Designing a minibinder against a HEPN domain protein

The target was a HEPN domain-containing protein from Bacillota, possibly a single domain of the full protein. Its site spanned helices and loops, where aromatic side chains and a proline lay among many acidic residues.

Target sequence: MPEQMDPIKAARLLERWISFYGMDDKDAWPREDYPFVKQSCEAMRLAIELLRGNKASADVDVKRAAAQLGKWPKVHSMDDPEYWESEDFPFVQNTLEAIRFAASFLREMQASRSS

The starting design was a minibinder of 68 residues: MRLRFNLDREEAKAFLRILDDALPEQTRIAKEAEARGDGEGAEAAARFRARLFQIYRSANFHIKENLQ

The predicted pose of the binder on its target:
């Protein structure tokens, strides 16, 4: 039976993704692409903290972070098995689920803060 | 596709610089094609850029894993 996504699993997958692909290392990415990668890394780190139940400061832009996470899977074709090596694709698929879970989690948190 | 490299550290970094220079060129080609209404040409340039990007990431992974 496949495991269901949950906040702790999602946070762990996002951490692994940042580390594995060097998202906080500007030299790991083409210079034209790194601004988007850096913004996405910041969004993932925020999501990790909130998924783990840590407090966010009142000024944290949860809505922007959720939008940024929503863009990442399309920009990097995470649902296209031909784009990725077959050995890596299970990790890519698990992380895609984690990103979508995190974006939804942040959107729900934003909606709660607005009501 | 996983690349196989027979490059030392300086050769691999030079290869990455070549790719890093080629990526903006494909962005420019796609934008110019879009501006003149050539959707097929814009898409072809975007696809080629995506392949170059994949190659860049694969080469960078090789350096990280094998060359520190």
């Amino acid at each position: 039976m496949p495991e269901q996504m949950d906040p702790i699993k999602a946070a762990r997958l996002l951490e692994r993704w940042i580390s594995f692909y060097g998202m906080d290392d500007k030299d790991a990415w083409p210079r034209e692409d790194y601004p988007f990668v850096k913004q996405s890394c910041e969004a993932m780190r925020l999501a990790i903290e909130l998924l783990r139940g840590n407090k966010a400061s009142a000024d944290v832009d949860v809505k922007r972070a959720a939008a940024q996470l929503g863009k990442w899977p399309k920009v990097h074709s995470m649902d296209d098995p031909e784009y990725w090596e077959s050995e890596d694709f299970p990790f890519v698929q698990n992380t895609l689920e984690a990103i979508r879970f995190a974006a939804s989690f942040l959107r729900e948190m934003q909606a709660s803060r607005s009501s | 596709m996983r690349l196989r490299f027979n490059l030392d550290r300086e050769e691999a970094k030079a290869f990455l610089r070549i790719l890093d220079d080629a990526l903006p060129e494909q962005t420019r080609i796609a934008k110019e094609a879009e501006a003149r209404g050539d959707g097929e040409g814009a898409e072809a340039a975007a696809r080629f850029r995506a392949r170059l990007f994949q190659i860049y990431r694969s080469a960078n992974f090789h350096i990280k894993e094998n060359l520190q």

All structures and binding outcomes described here were predicted by computer, and none was measured.

The binder met the target through an N-terminal loop and two helices. Each mutant was made from the best design so far, the current lead, and compared with it.

The first mutant carried Y56R and F61H in helix 2. Binder Y56 had rested on target W29 and P30 and hydrogen-bonded to the W29 backbone, while binder F61 grazed target F20. The mutant was predicted to bind much more weakly, with no reliable placement on the target. Replacing an aromatic ring with a charge beside a nonpolar patch was a plausible cause.

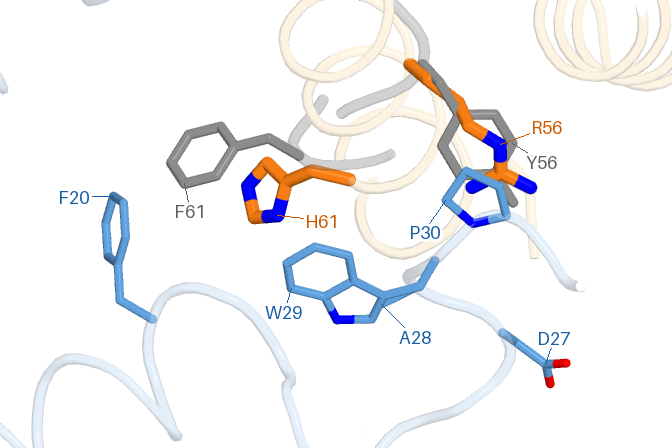
Y56R and F61H near target F20, W29 and P30, with old side chains gray, new ones orange and target residues blue. Here and below, any dashes link polar atoms that lie close in one sampled model; the text follows the consensus of the predictions, so the two can differ.

Next came R49E and R57K, also in helix 2. Binder R49 had formed salt bridges with target E32 and D33, and binder R57 had touched target W29 and bonded to the A28 backbone. Predicted binding was far weaker, and the complex was uncertain. Glutamate would probably be repelled by those acids, though the lysine may also have mattered.

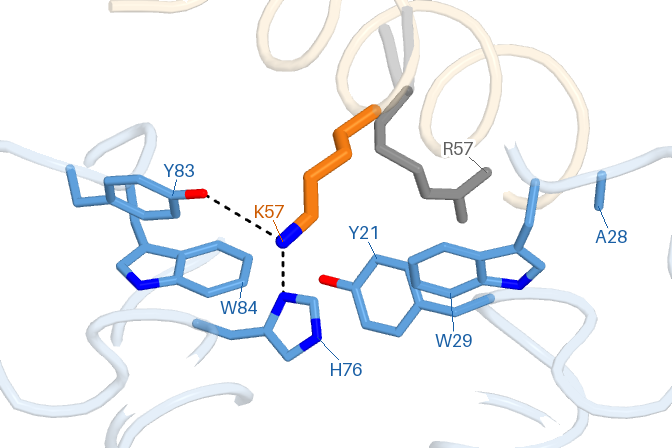
R57K near target Y21, A28 and W29.

A50R and F53H changed the same helix. Binder A50 had made no consistent contact, whereas F53 lay against target W29, P30, D33 and H76. This mutant was predicted to bind more tightly and became the current lead. R50 formed a salt bridge with target D80, hydrogen-bonded to S77 and leaned on Y83. H53 stayed against target W29 and P30 and bonded to Y83. Elsewhere, backbone hydrogen bonds were both gained and lost, and binder R57 reached target Y21. The long, positive arginine probably helped by engaging a patch beyond alanine's reach, although neither mutation was tested alone.

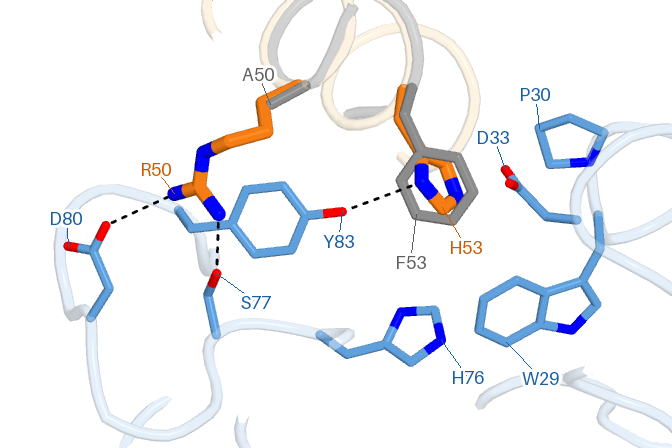
A50R and F53H among target W29, P30, S77, D80 and Y83.

D20Q in helix 1 was paired with R57F. Binder D20 had touched target P30 and held R31 by a salt bridge and a backbone hydrogen bond. Binder R57 by now contacted target Y21, Y83, W84 and E85. Much weaker binding was predicted, without a dependable pose. Each mutation removed a charge that had been paired across the interface, so either could have been responsible.

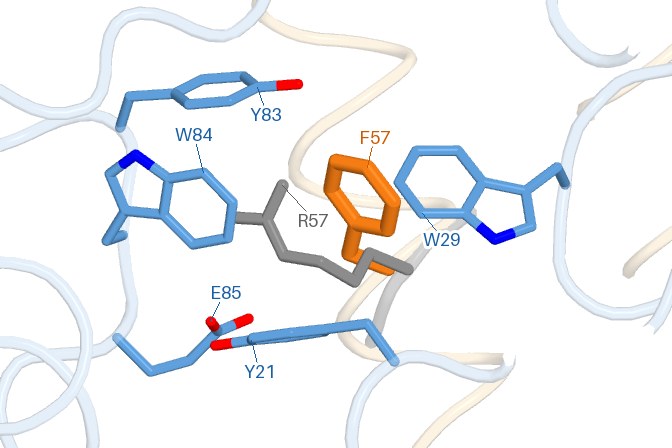
R57F laid onto the earlier design's pose, near target Y21, Y83, W84 and E85.

Another mutant combined L23R in helix 1 with R49K. Binder L23 had sat on target P30, and R49 had paired with target E32 and D33. It was predicted to bind far more weakly and found no convincing position. Arginine may have suited the nonpolar proline ring poorly, and lysine, though positive, may have missed the geometry of arginine's salt bridges.

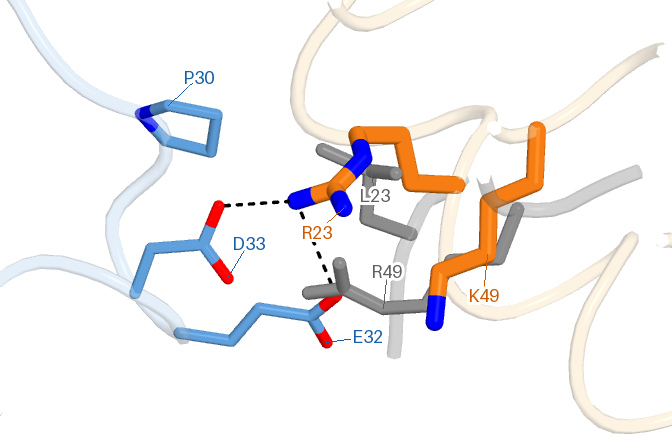
L23R and R49K beside target P30, E32 and D33.

D21W, L23T, R50L and Q54M spanned both helices. Binder D21 had paired with target R31, L23 had touched target P30, and R50 had engaged target S77, D80 and Y83. Binder Q54 had bonded to the backbone of target E82 and Y83. The prediction was for much weaker binding, with the arrangement unresolved. Nonpolar replacements at binder positions 21, 50 and 54 could not make the same polar bonds, which likely contributed.

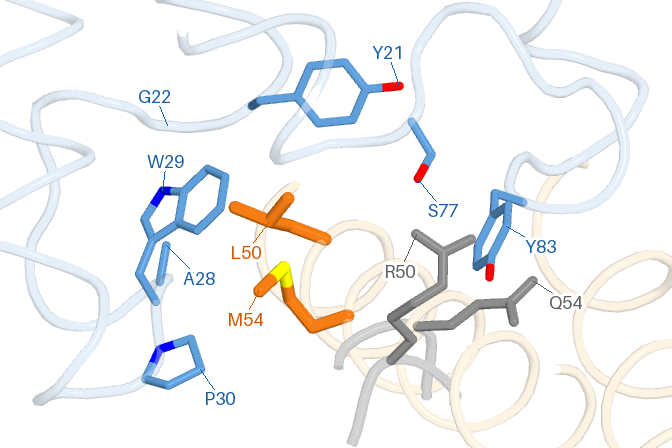
Q54M and R50L near target W29, S77 and Y83.

M1V and H53N followed. Binder M1, in the loop, had brushed target W84, E85 and S86, while H53 lay on target W29 and P30 and bonded to Y83. This pair was predicted to bind much more weakly, and no trustworthy complex emerged. Asparagine may have been too small and polar to cover the tryptophan and proline.

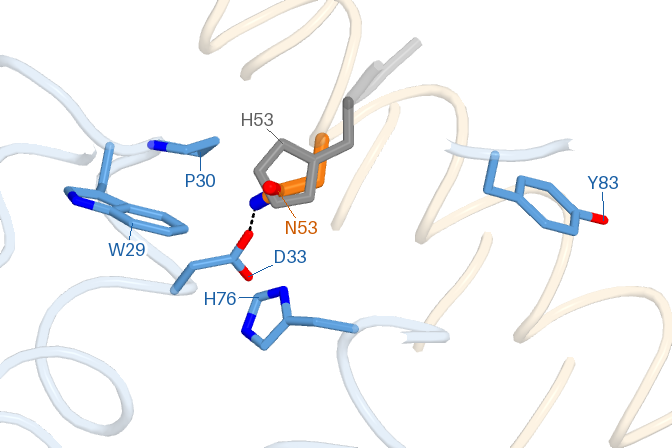
H53N beside target W29, P30 and Y83.

M1L came with N60I in helix 2. Binder M1 had only skimmed target residues 84 to 86, and N60 had rested against target A28. Modelled binding was far weaker, with no settled pose. These modest contacts did not explain so large an effect.

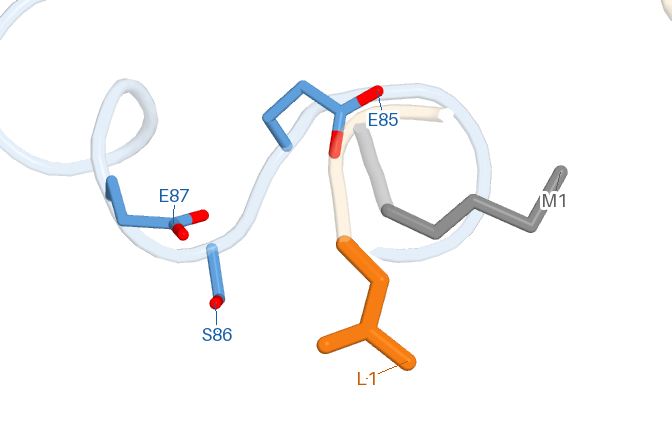
M1L near target E85, S86 and E87.

The next mutant carried D20N, L23F, R50Y and S58T. Binder D20 and R50 had formed salt bridges with target R31 and D80 respectively, L23 had touched target P30, and S58 had grazed target E85. It was expected to bind much more weakly and could not be placed reliably. Asparagine keeps roughly the shape of aspartate without its charge, and tyrosine is also neutral, so lost charge pairing was one likely cost.

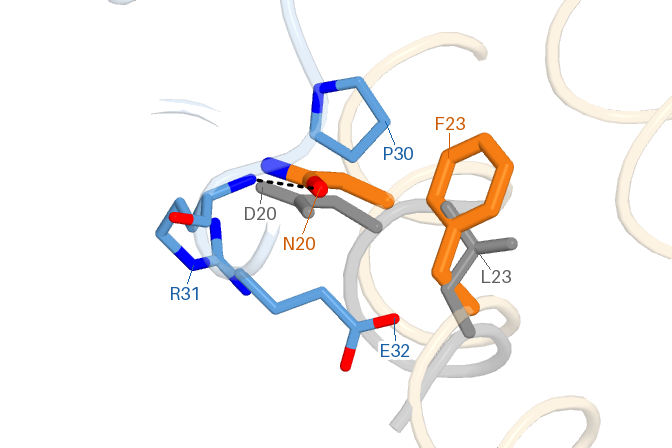
D20N and L23F beside target P30, R31 and E32.

T27D, H53N, R57Q and F61L were then tried together. Binder T27, in helix 1, had hydrogen-bonded to target E32. Binder H53 had covered target W29 and P30, R57 had contacts including target W84 and E85, and F61 had rested on target F20. Far weaker binding was predicted, and the pose was uncertain. A new acid facing target E32, or smaller side chains against the target's aromatic rings, could have accounted for it.

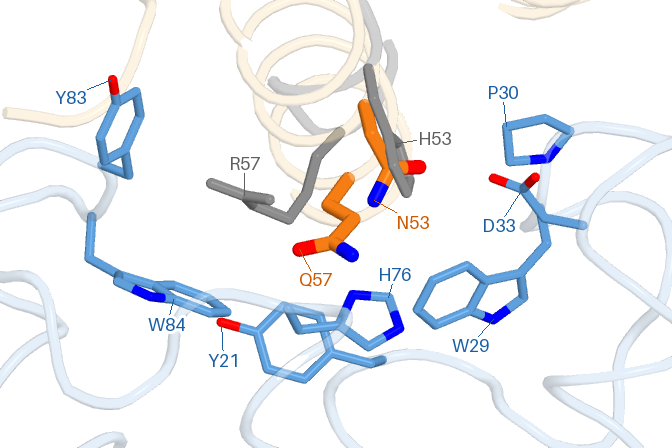
R57Q and H53N among target Y21, W29, P30, Y83 and W84.

S58R and K64D altered the charges along helix 2. Binder S58 had lightly touched target E85, as K64 had target S19 and F20. The mutant was predicted to bind much more weakly, with no credible docking. Such faint contacts offered no clear explanation.

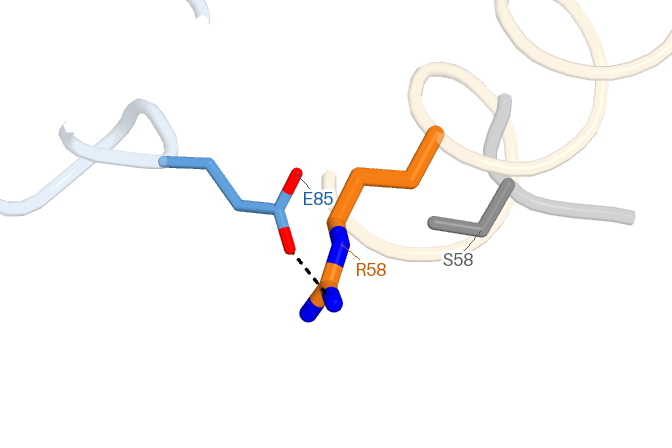
S58R beside target E85.

L23M was combined with H53F, which restored the starting residue at that position. Binder L23 had touched target P30, and H53 had lain on target W29 and P30 while bonding to Y83. Tighter binding was predicted, and both mutations joined R50 in the current lead. M23 kept the contact with target P30, and F53 pressed against target W29, P30 and Y83 without the hydrogen bond. Nonpolar coverage around the proline seemed to outweigh that bond. The result also hinted that A50R had driven the earlier gain, though L23M clouded the comparison.

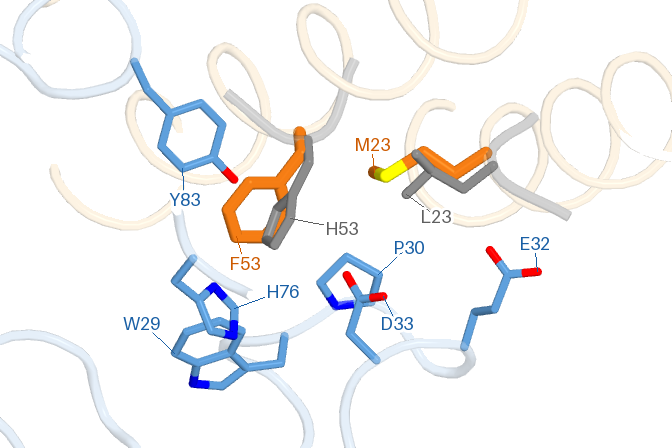
H53F and L23M around target W29, P30 and Y83.

P24V, F53M, Y56F and N60H came next. Binder P24, in helix 1, had touched target E32, and F53 had covered target W29, P30 and Y83. Binder Y56 had lain along target A28, W29 and P30, bonding to the D27 and W29 backbone, and binder N60 had touched target A28. The mutant was predicted to bind more tightly, so all four mutations entered the current lead. V24 reached target R31 as well as E32, M53 kept target W29 and P30, and H60 stayed on target A28. F56 retained the ring contacts without the hydrogen bonds, suggesting that the hydroxyl was dispensable here. Removing proline may also have steadied helix 1, but no single mutation could be credited.

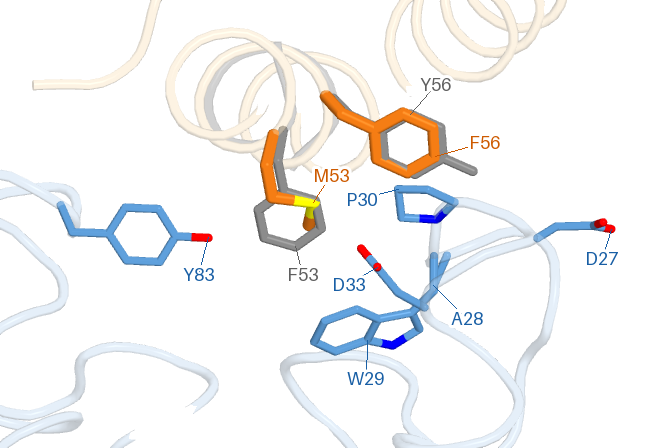
Y56F and F53M near target A28, W29, P30 and Y83.

M1Y was paired with R49N. The backbone of binder M1 now bonded to target E85 and E87, and R49 still bridged to target E32 and D33. Binding was predicted to be much weaker. Y1 only brushed target E87, and N49 made no lasting contact. Binder T27 lost target E32 and R50 lost its bond to target S77, although binder S58 gained a bond to target E85 and F61 met target Y21. A short, neutral asparagine could not replace the salt bridges, which probably loosened neighbouring contacts, and the loop change may have added to the loss.

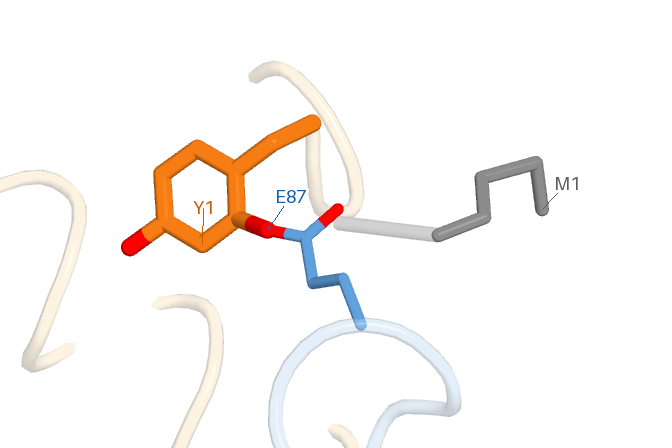
M1Y beside target E87, with the old binder laid onto the new pose.

Another mutant carried R2E, L16F, R49N and F56Y. Binder R2, in the loop, had contacted target E85 and paired with D88, while binder L16 in helix 1 grazed target D27. Binder R49 had held target E32 and D33, and F56 had covered target A28, W29 and P30. It was predicted to bind far more weakly, with no reliable complex. Removing arginines from an acidic surface, and turning one into an acid, was the likeliest reason.

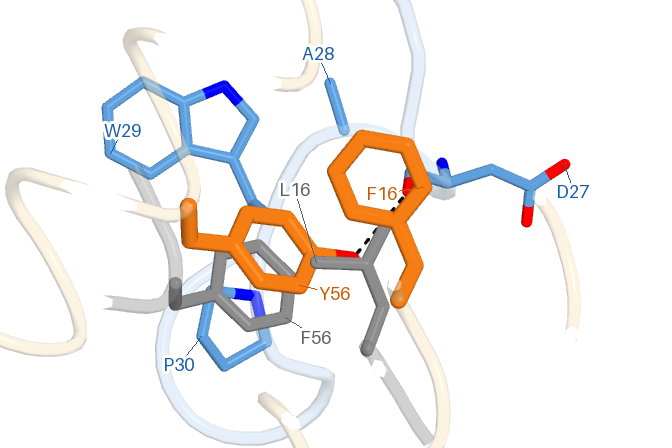
F56Y and L16F near target D27, A28, W29 and P30.

M23Q, V24Y, R50A and F56Y followed. Binder M23 had touched target P30, V24 target R31 and E32, R50 target S77, D80 and Y83, and F56 target residues 28 to 30. This mutant was predicted to bind more weakly. Q23 merely grazed target P30 and E32, Y24 touched only target E32, and A50 kept only target Y83. Y56 regained its backbone bonds but left target P30, while binder Q54 and H60 gained bonds to target W84 and D25 respectively. The added hydrogen bonds apparently did not repay the lost salt bridge and thinner coverage of the proline.

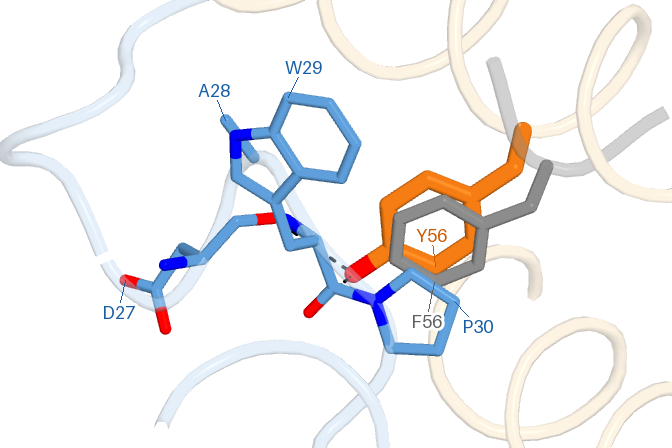
F56Y alongside target D27, A28, W29 and P30.

M1L, Q54Y, R57Y and S58L changed the loop and helix 2. Binder M1 had bonded through its backbone to target E85 and E87, and Q54 to the backbone of target E82 and Y83. Binder R57 had lain against target Y21 and W84 and bonded to the Y83 backbone, and binder S58 had skimmed target E85. Much weaker binding was predicted, without a convincing pose. Bulky tyrosines may have been unable to reproduce the bonds to the target backbone.

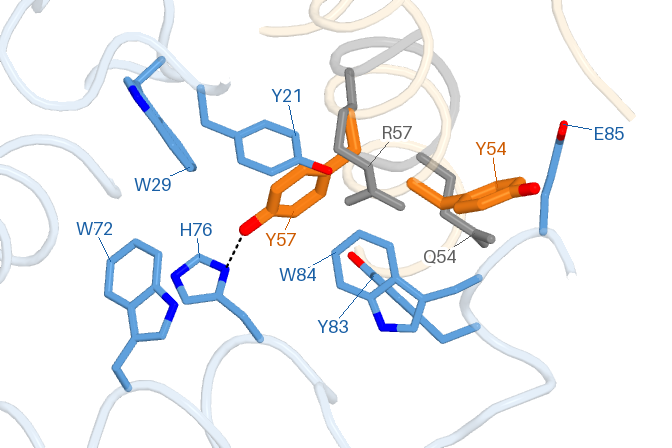
R57Y and Q54Y among target Y21, Y83, W84 and E85.

The best design overall carried L23M, P24V, A50R, F53M, Y56F and N60H. It was predicted to bind far more tightly than the start, with a confidently modelled interface.

Final sequence: MRLRFNLDREEAKAFLRILDDAMVEQTRIAKEAEARGDGEGAEAAARFRRRLMQIFRSAHFHIKENLQ

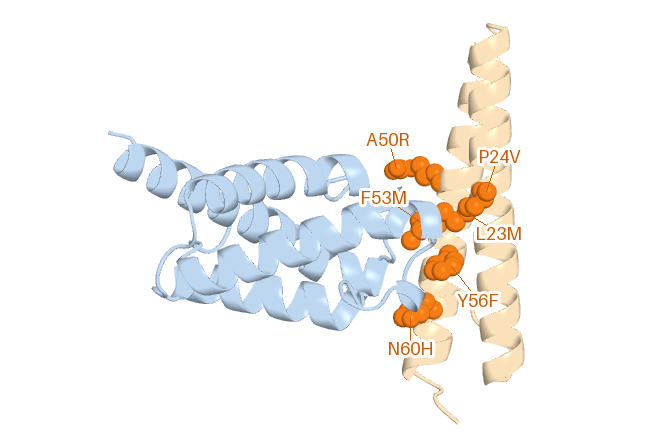
The whole final complex, with the target pale blue, the binder pale orange and side chains that differ from the start as orange spheres.

The predictions favored a nonpolar centre over target A28, W29 and P30. Binder M23, M53 and F56 supplied it, with V24 and H60 at its edges. Position 53 also accepted phenylalanine or histidine, and position 56 tyrosine, so covering this patch seemed more important than hydrogen-bonding to it.

Around that centre, the predictions favored complementary charges: binder R49 for target E32 and D33, binder R50 for target D80, binder R2 for target D88, and binder D20 and D21 for target R31. Binder T27 offered a hydroxyl to target E32, while binder Q54 and R57 donated hydrogen bonds to the target backbone around Y83. Every mutant that replaced binder R49 or R57 was predicted to bind much more weakly, even with lysine.

The changes to avoid were neutralizing or reversing those charges, putting small polar or charged side chains into the centre, and swapping the hydrogen-bond donors for bulky rings. Because mutations always came in groups, these preferences remained inferences about each position.